# Editing a minibinder against a Xenorhabdus phage protein

The target was a phage protein from Xenorhabdus, or possibly one domain of it.

Target sequence: MTVSLINKKNGEPSIELTNGNWFEILDIPGMERLIDTEHFCDSVEGNANTAQKMADLIANWAPLDKWGNGDPEFQERLKNRVVEFLRTCEGFYTY

The starting minibinder, 87 residues long: LSNIEIFIELSNRFVVELKKEGSSAEKSAKRLEGFIAELKSGSGSAMDVVMKIKLAQRRAAADYPSLEPLFAEIEPVTDKVMAELGH

Co-folded model of the target and the binder:
């Protein structure tokens, strides 16, 4: 199963994440105060301010090895794409 | 005991401690009980259910700080279970 993060403004850009990548984001300490982490199989949404706070948590998350087993360079690029999306979106929802 | 059996035992203990927080924790405890039962039944994706349990435990520990030590105790077992289920 995959999760798409979609910019509320016109639906572009979007980022597609694996269920595991999405879980790792939701499992970042503090994320549970920003969005509904308990229902990760359901749609989640946030406004631009929430997205900015999420980006800060993700950017500052030290143990990046939790983003997967394998190529750390690929996982760092994925993290940066998610952070850039969240910092530039005008609100988001998941699908 | 396997890691998943240890995880289930610790998660049940987490529910017992969560119920001690009183009526405000009743919905959270019931939701966790349901996930644990789902895991034990073998229906659906075990990985998804373990993920649901961990996220629910994290939220409960944030809402009820007295549960933080038990959550921290469970977390490494949860990681082992997820590694086994993903491989």

The target's site was a hydrophobic patch (Phe23, Leu26, Phe40) bordered by acidic residues (Asp27, Glu32, Glu38). The binder's third helix covered the patch with Met51 and Leu55 and met the acids with Lys54, Arg58 and Arg59. From helix 2, binder Arg31 reached target Glu38 and His39.

All structures and outcomes here were computed predictions, and none was confirmed by experiment.

## 1. Phe35Tyr and Arg59Lys

Phe35Tyr with Arg59Lys came out ahead of the starting design in the prediction and became the running best. On helix 2, Tyr35 grazed target Glu38, where phenylalanine had made no lasting contact. Lys59 still lay against target Glu32 and Glu38, though near the target's positive Arg33, and binder Arg31 lost its hydrogen bond to the Glu38 backbone. These contacts did not readily explain the gain.

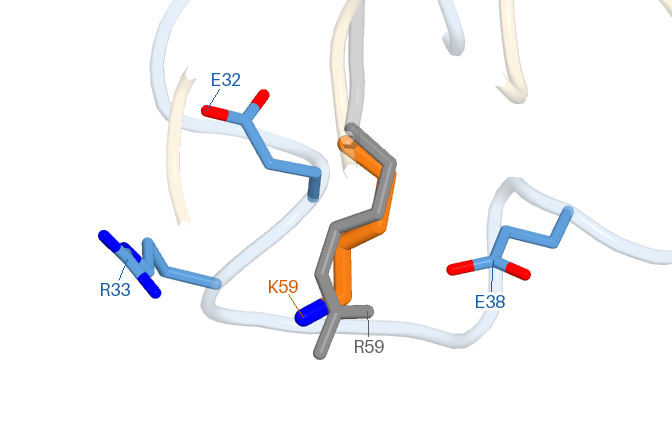
Arg59Lys beside target Glu32, Arg33 and Glu38, with the old side chain gray, the new one orange and target residues blue. The close-ups each come from a single predicted structure, whose polar contacts are dashed; the text counts only contacts that most of the models share.

## 2. Tyr35Phe, Lys59Arg and Pro76Glu

The calculation disfavored combining Tyr35Phe, Lys59Arg and Pro76Glu. Phe35 gave up the light touch on target Glu38, Arg59 met Glu38 but not Glu32, and binder Met51 and Leu55 each lost an aromatic partner. Position 76, in helix 4, stayed off the interface, and its effect could not be separated from the two reversions.

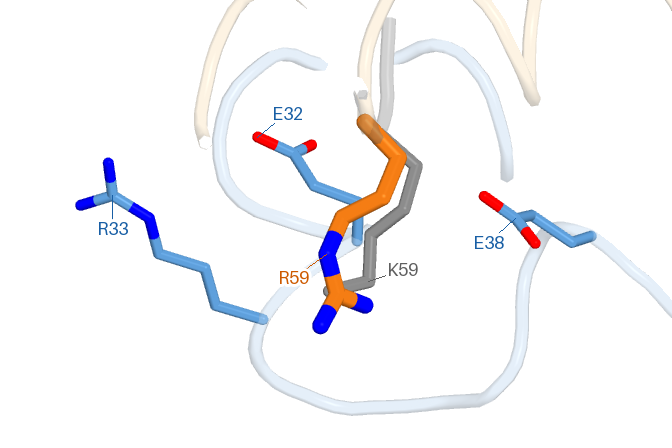
Lys59Arg beside target Glu32, Arg33 and Glu38.

## 3. Met51Phe, Lys52Ser and Lys59Arg

The mutant carrying Met51Phe, Lys52Ser and Lys59Arg came out far behind in the prediction and could not be placed reliably on the target. Binder Met51 had rested on target Phe23 and Phe40, and Lys52 on Phe40. A rigid ring may have crowded this patch while serine removed packing, but no edit was isolated.

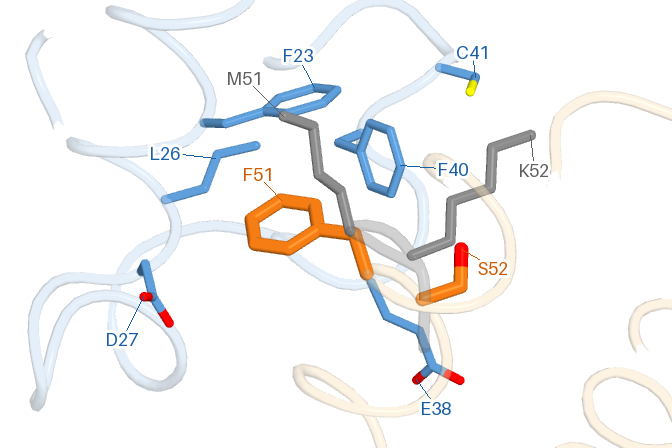
Met51Phe and Lys52Ser near target Phe23, Leu26 and Phe40.

## 4. Asp63Glu

Asp63Glu, in helix 3, was disfavored by the calculation. The aspartate's salt bridge to target Arg33 disappeared, as did binder Arg31's hydrogen bond to target His39. Since the charge was unchanged, the extra methylene probably put the carboxylate out of position.

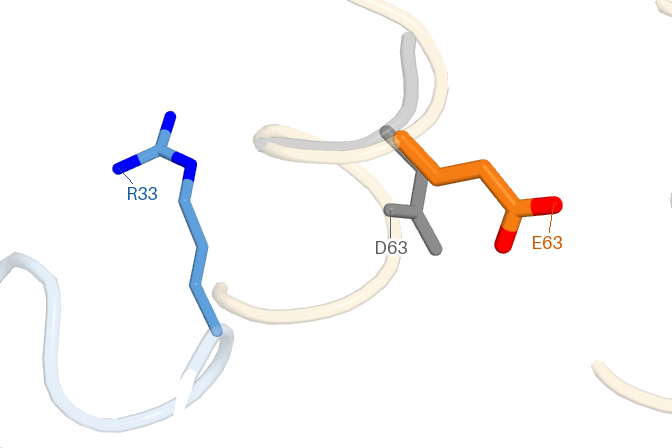
Asp63Glu beside target Arg33.

## 5. Arg13Lys, Asp48Met and Met51Ala

Together, Arg13Lys, Asp48Met and Met51Ala were favored by the calculation and carried forward. Met48 reached target Phe40, which aspartate had not, and Ala51 kept contact with target Phe23 and Phe40 despite its size. Position 13 stayed off the interface, while binder Asp79 gained a salt bridge to target Lys66. Redistributing hydrophobic bulk along helix 3 may have improved the fit.

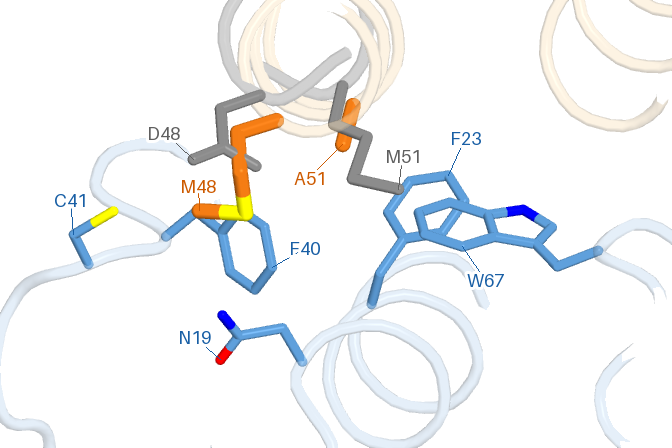
Met51Ala and Asp48Met near target Phe23, Phe40 and Trp67.

## 6. Arg31Gln

Arg31Gln alone put the design far behind in the prediction, leaving its position on the target uncertain. Arginine had made a salt bridge to target Glu38 and a hydrogen bond to His39. Glutamine is shorter and neutral, which suggested that charge, reach or both mattered here.

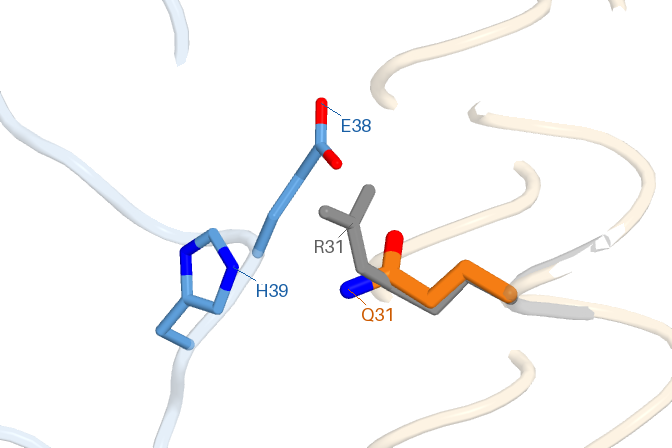
Arg31Gln laid onto the earlier design's pose, beside target Glu38 and His39.

## 7. Lys54Arg

Lys54Arg came out ahead in the prediction and joined the running best. Like lysine, arginine lay against target Phe23 and formed a salt bridge with Asp27. Elsewhere, binder Met48 gained target Trp67, and binder Asp79 lost its salt bridge. The flat guanidinium group may have better suited a spot between a ring and an acid.

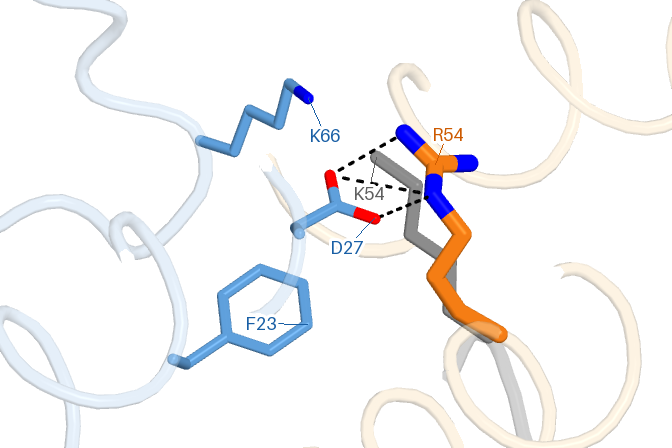
Lys54Arg beside target Phe23, Asp27 and Lys66.

## 8. Arg31Asp, Leu55Met and Gly86Glu

Arg31Asp, Leu55Met and Gly86Glu were strongly disfavored by the calculation, which found no dependable complex. Leu55 had contacted target Phe23, Leu26, Asp27 and Phe40, whereas Gly86 had no partner. Putting an acid opposite target Glu38 made Asp31 a plausible cause, although disturbed central packing could have contributed.

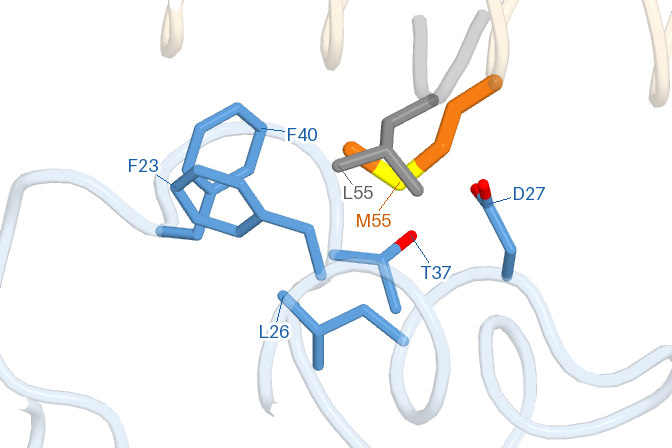
Leu55Met among target Phe23, Leu26, Asp27, Thr37 and Phe40.

## 9. Ala51Ser, Arg54Leu and Lys59Leu

With Ala51Ser, Arg54Leu and Lys59Leu, the mutant came out far behind in the prediction and lacked a reliable placement. It lost two positive charges facing target Asp27, Glu32 and Glu38, and gained a hydroxyl where alanine had met aromatic rings. Any of these could have hurt.

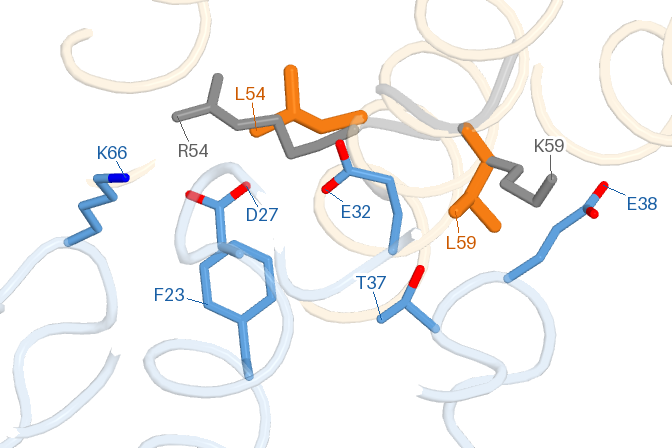
Lys59Leu and Arg54Leu laid onto the earlier design's pose, near target Phe23, Asp27, Glu32 and Glu38.

## 10. Arg31Gln, Ala51Met and Ala62Gln

The calculation heavily disfavored Arg31Gln with Ala51Met and Ala62Gln, yielding no trustworthy arrangement. Ala51 had touched three target rings, and Ala62 had sat against target Glu32 with its backbone hydrogen-bonded to Arg33. Arg31Gln had already caused a large loss alone, so little could be inferred about enlarging the alanines.

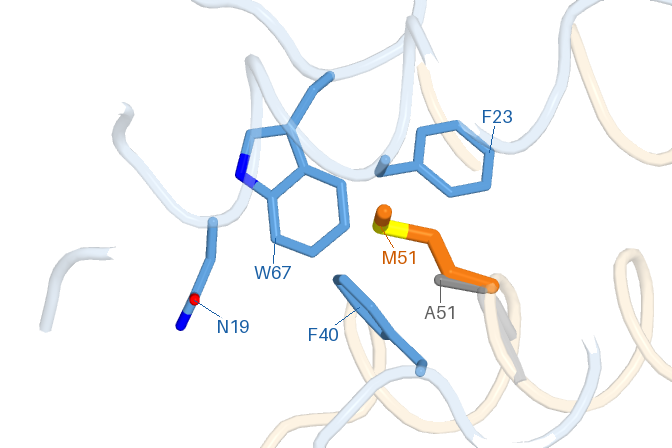
Ala51Met laid onto the earlier design's pose, near target Asn19, Phe23, Phe40 and Trp67.

## 11. Glu5Asp, Ser43Lys and Ala56Asn

Glu5Asp, Ser43Lys and Ala56Asn came out ahead in the prediction, and all were kept. Where alanine had only brushed target Glu38, Asn56 on helix 3 settled against it and hydrogen-bonded to its backbone. Positions 5 (helix 1) and 43 (a loop) remained off the interface. The new bond offered a plausible explanation, but Asn56 was never tested alone.

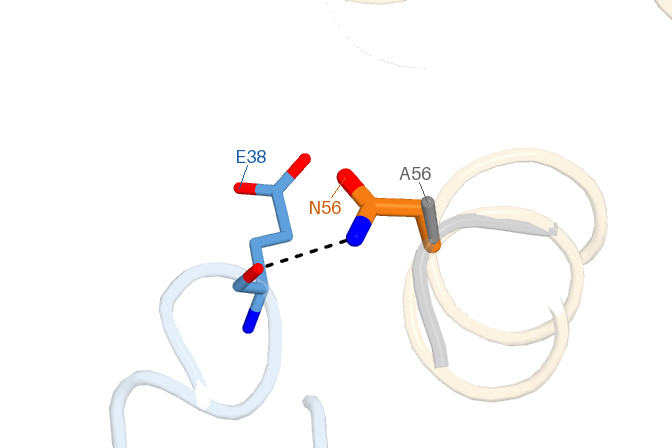
Ala56Asn beside target Glu38.

## 12. Asn12Lys

Asn12Lys was strongly disfavored by the calculation. Neither side chain at this helix 1 position held a target contact, yet binder Met48 lost target Trp67 and binder Arg58 lost target Pro29. The effect seemed indirect, and the contacts did not explain its size.

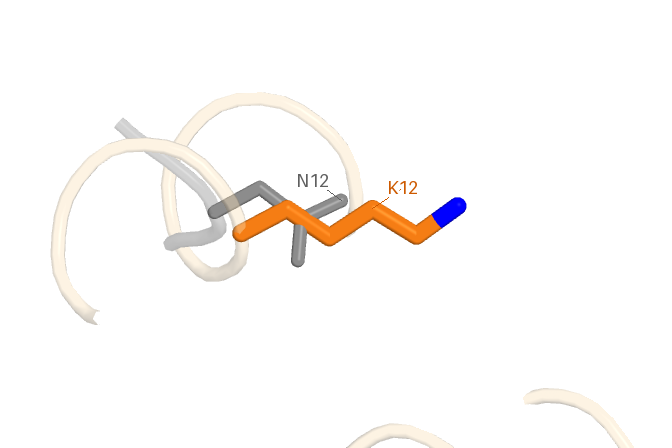
Asn12Lys, with no target residue close enough to draw.

## 13. Ala51Met, Arg54Lys and Asn56Ala

Three reversions, Ala51Met, Arg54Lys and Asn56Ala, left the mutant far behind in the prediction. Position 51 lost target Phe40, position 54 lost target Phe23 but kept its salt bridge, and position 56 lost its hydrogen bond. Binder Met47 and Met48 also left target Trp67, suggesting that helix 3 sat less snugly.

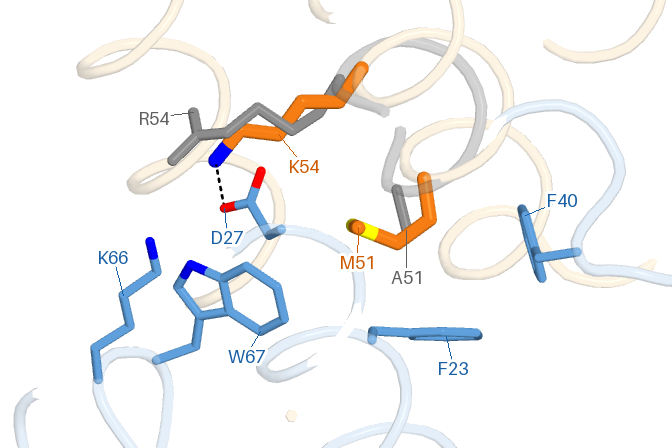
Arg54Lys and Ala51Met near target Phe23, Asp27, Phe40 and Trp67.

## 14. Ala62Glu

The calculation sharply disfavored Ala62Glu and could not dock the mutant with confidence. Alanine, on helix 3, had rested directly against target Glu32, so a larger, negative side chain probably brought repulsion, crowding or both.

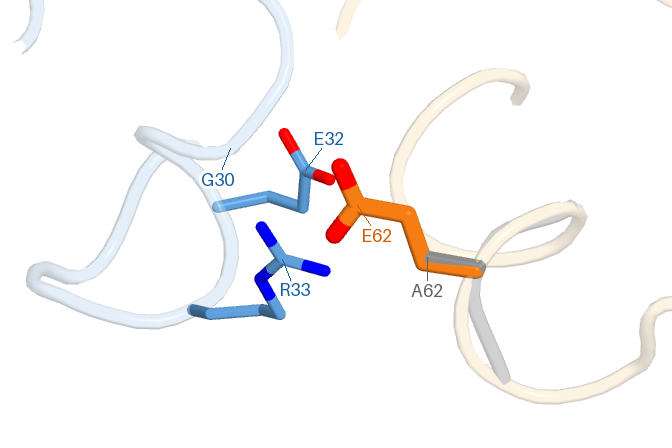
Ala62Glu laid onto the earlier design's pose, near target Gly30, Glu32 and Arg33.

## 15. Lys52Ile and Arg54His

Lys52Ile plus Arg54His came out far behind in the prediction, with no well-defined complex. Histidine, shorter and mostly neutral, was unlikely to preserve the salt bridge to target Asp27. Branched isoleucine may also have fitted target Phe40 less well than flexible lysine.

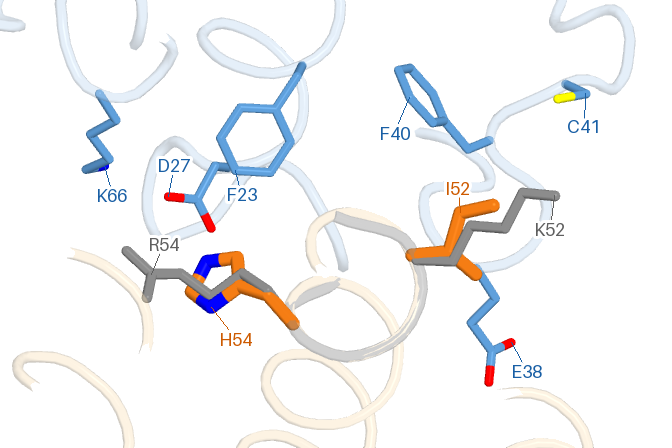
Arg54His and Lys52Ile near target Phe23, Asp27 and Phe40.

## 16. Arg31Gly and Arg58Asn

Arg31Gly with Arg58Asn was heavily disfavored by the calculation, and the binder sat differently. Gly31 lost the salt bridge to target Glu38. Arg58 had held target Asp27 by both side chain and backbone, whereas Asn58 met target Met1, Thr2 and Asn19. One or both arginines probably helped orient the binder.

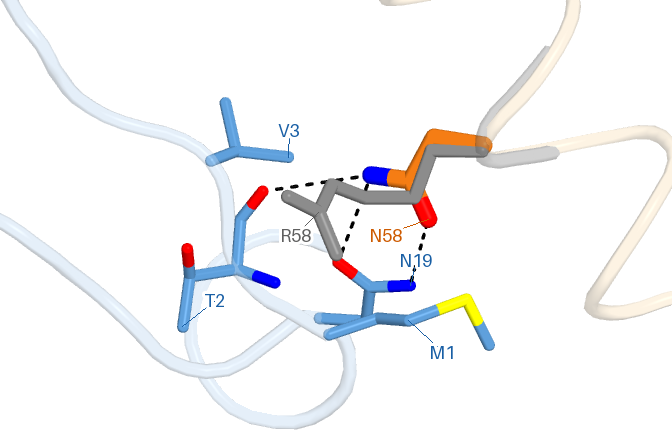
Arg58Asn with the old binder laid onto the new pose, near target Met1, Thr2, Val3 and Asn19.

## 17. Met48Glu and Met82Phe

Met48Glu with Met82Phe came out about level in the prediction, so the running best stood. Glu48 traded packing against target Asn19, Phe40 and Trp67 for a hydrogen bond to Asn19. On helix 4, Phe82 kept methionine's contacts with target Phe23 and Trp67. Either both edits were tolerated or their effects cancelled.

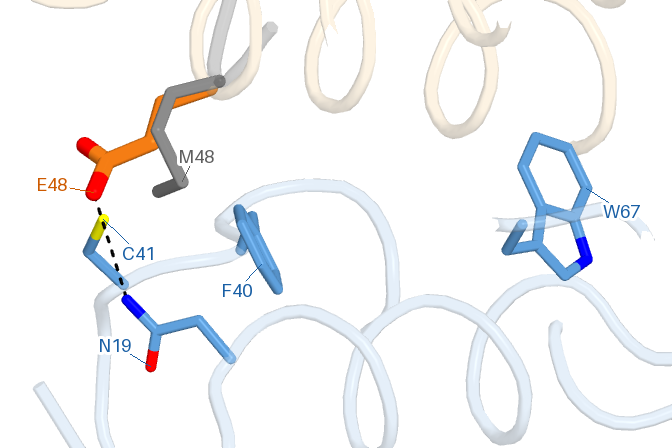
Met48Glu near target Asn19, Phe40, Cys41 and Trp67.

## The overall best

Mutant 11 was the overall best, far ahead of the start in the prediction. It carried Glu5Asp, Arg13Lys, Phe35Tyr, Ser43Lys, Asp48Met, Met51Ala, Lys54Arg, Ala56Asn and Arg59Lys.

Its sequence: LSNIDIFIELSNKFVVELKKEGSSAEKSAKRLEGYIAELKSGKGSAMMVVAKIRLNQRKAAADYPSLEPLFAEIEPVTDKVMAELGH

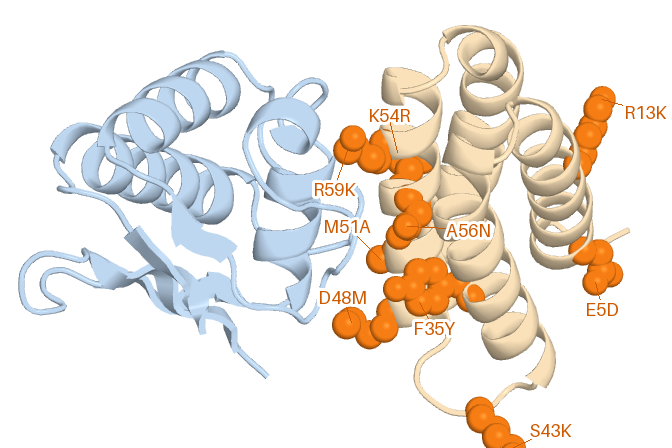
The final complex, with the target pale blue, the binder pale orange and side chains that differ from the start as orange spheres.

## What the predictions favored

The predictions favored a helix fitted closely to target Phe23, Phe40 and Trp67, with binder Leu55 at its center, a small Ala51, and support from Met47, Met48, Lys52 and, on helix 4, Met82. Positions 48 and 82 appeared more permissive. Around this core they favored positive side chains facing the target's acids: Arg31 toward Glu38, Arg54 and Arg58 toward Asp27, and Lys59 toward Glu32 and Glu38. Binder Asn56 added a hydrogen bond to the target's backbone.

Single edits gave the firmest guidance, favoring arginine over lysine at 54 and arguing against glutamine at 31, glutamate at 62 or 63, and lysine at 12. Combined edits suggested, less certainly, avoiding bulky or polar residues at 51 and any loss of positive charge at 54, 58 or 59.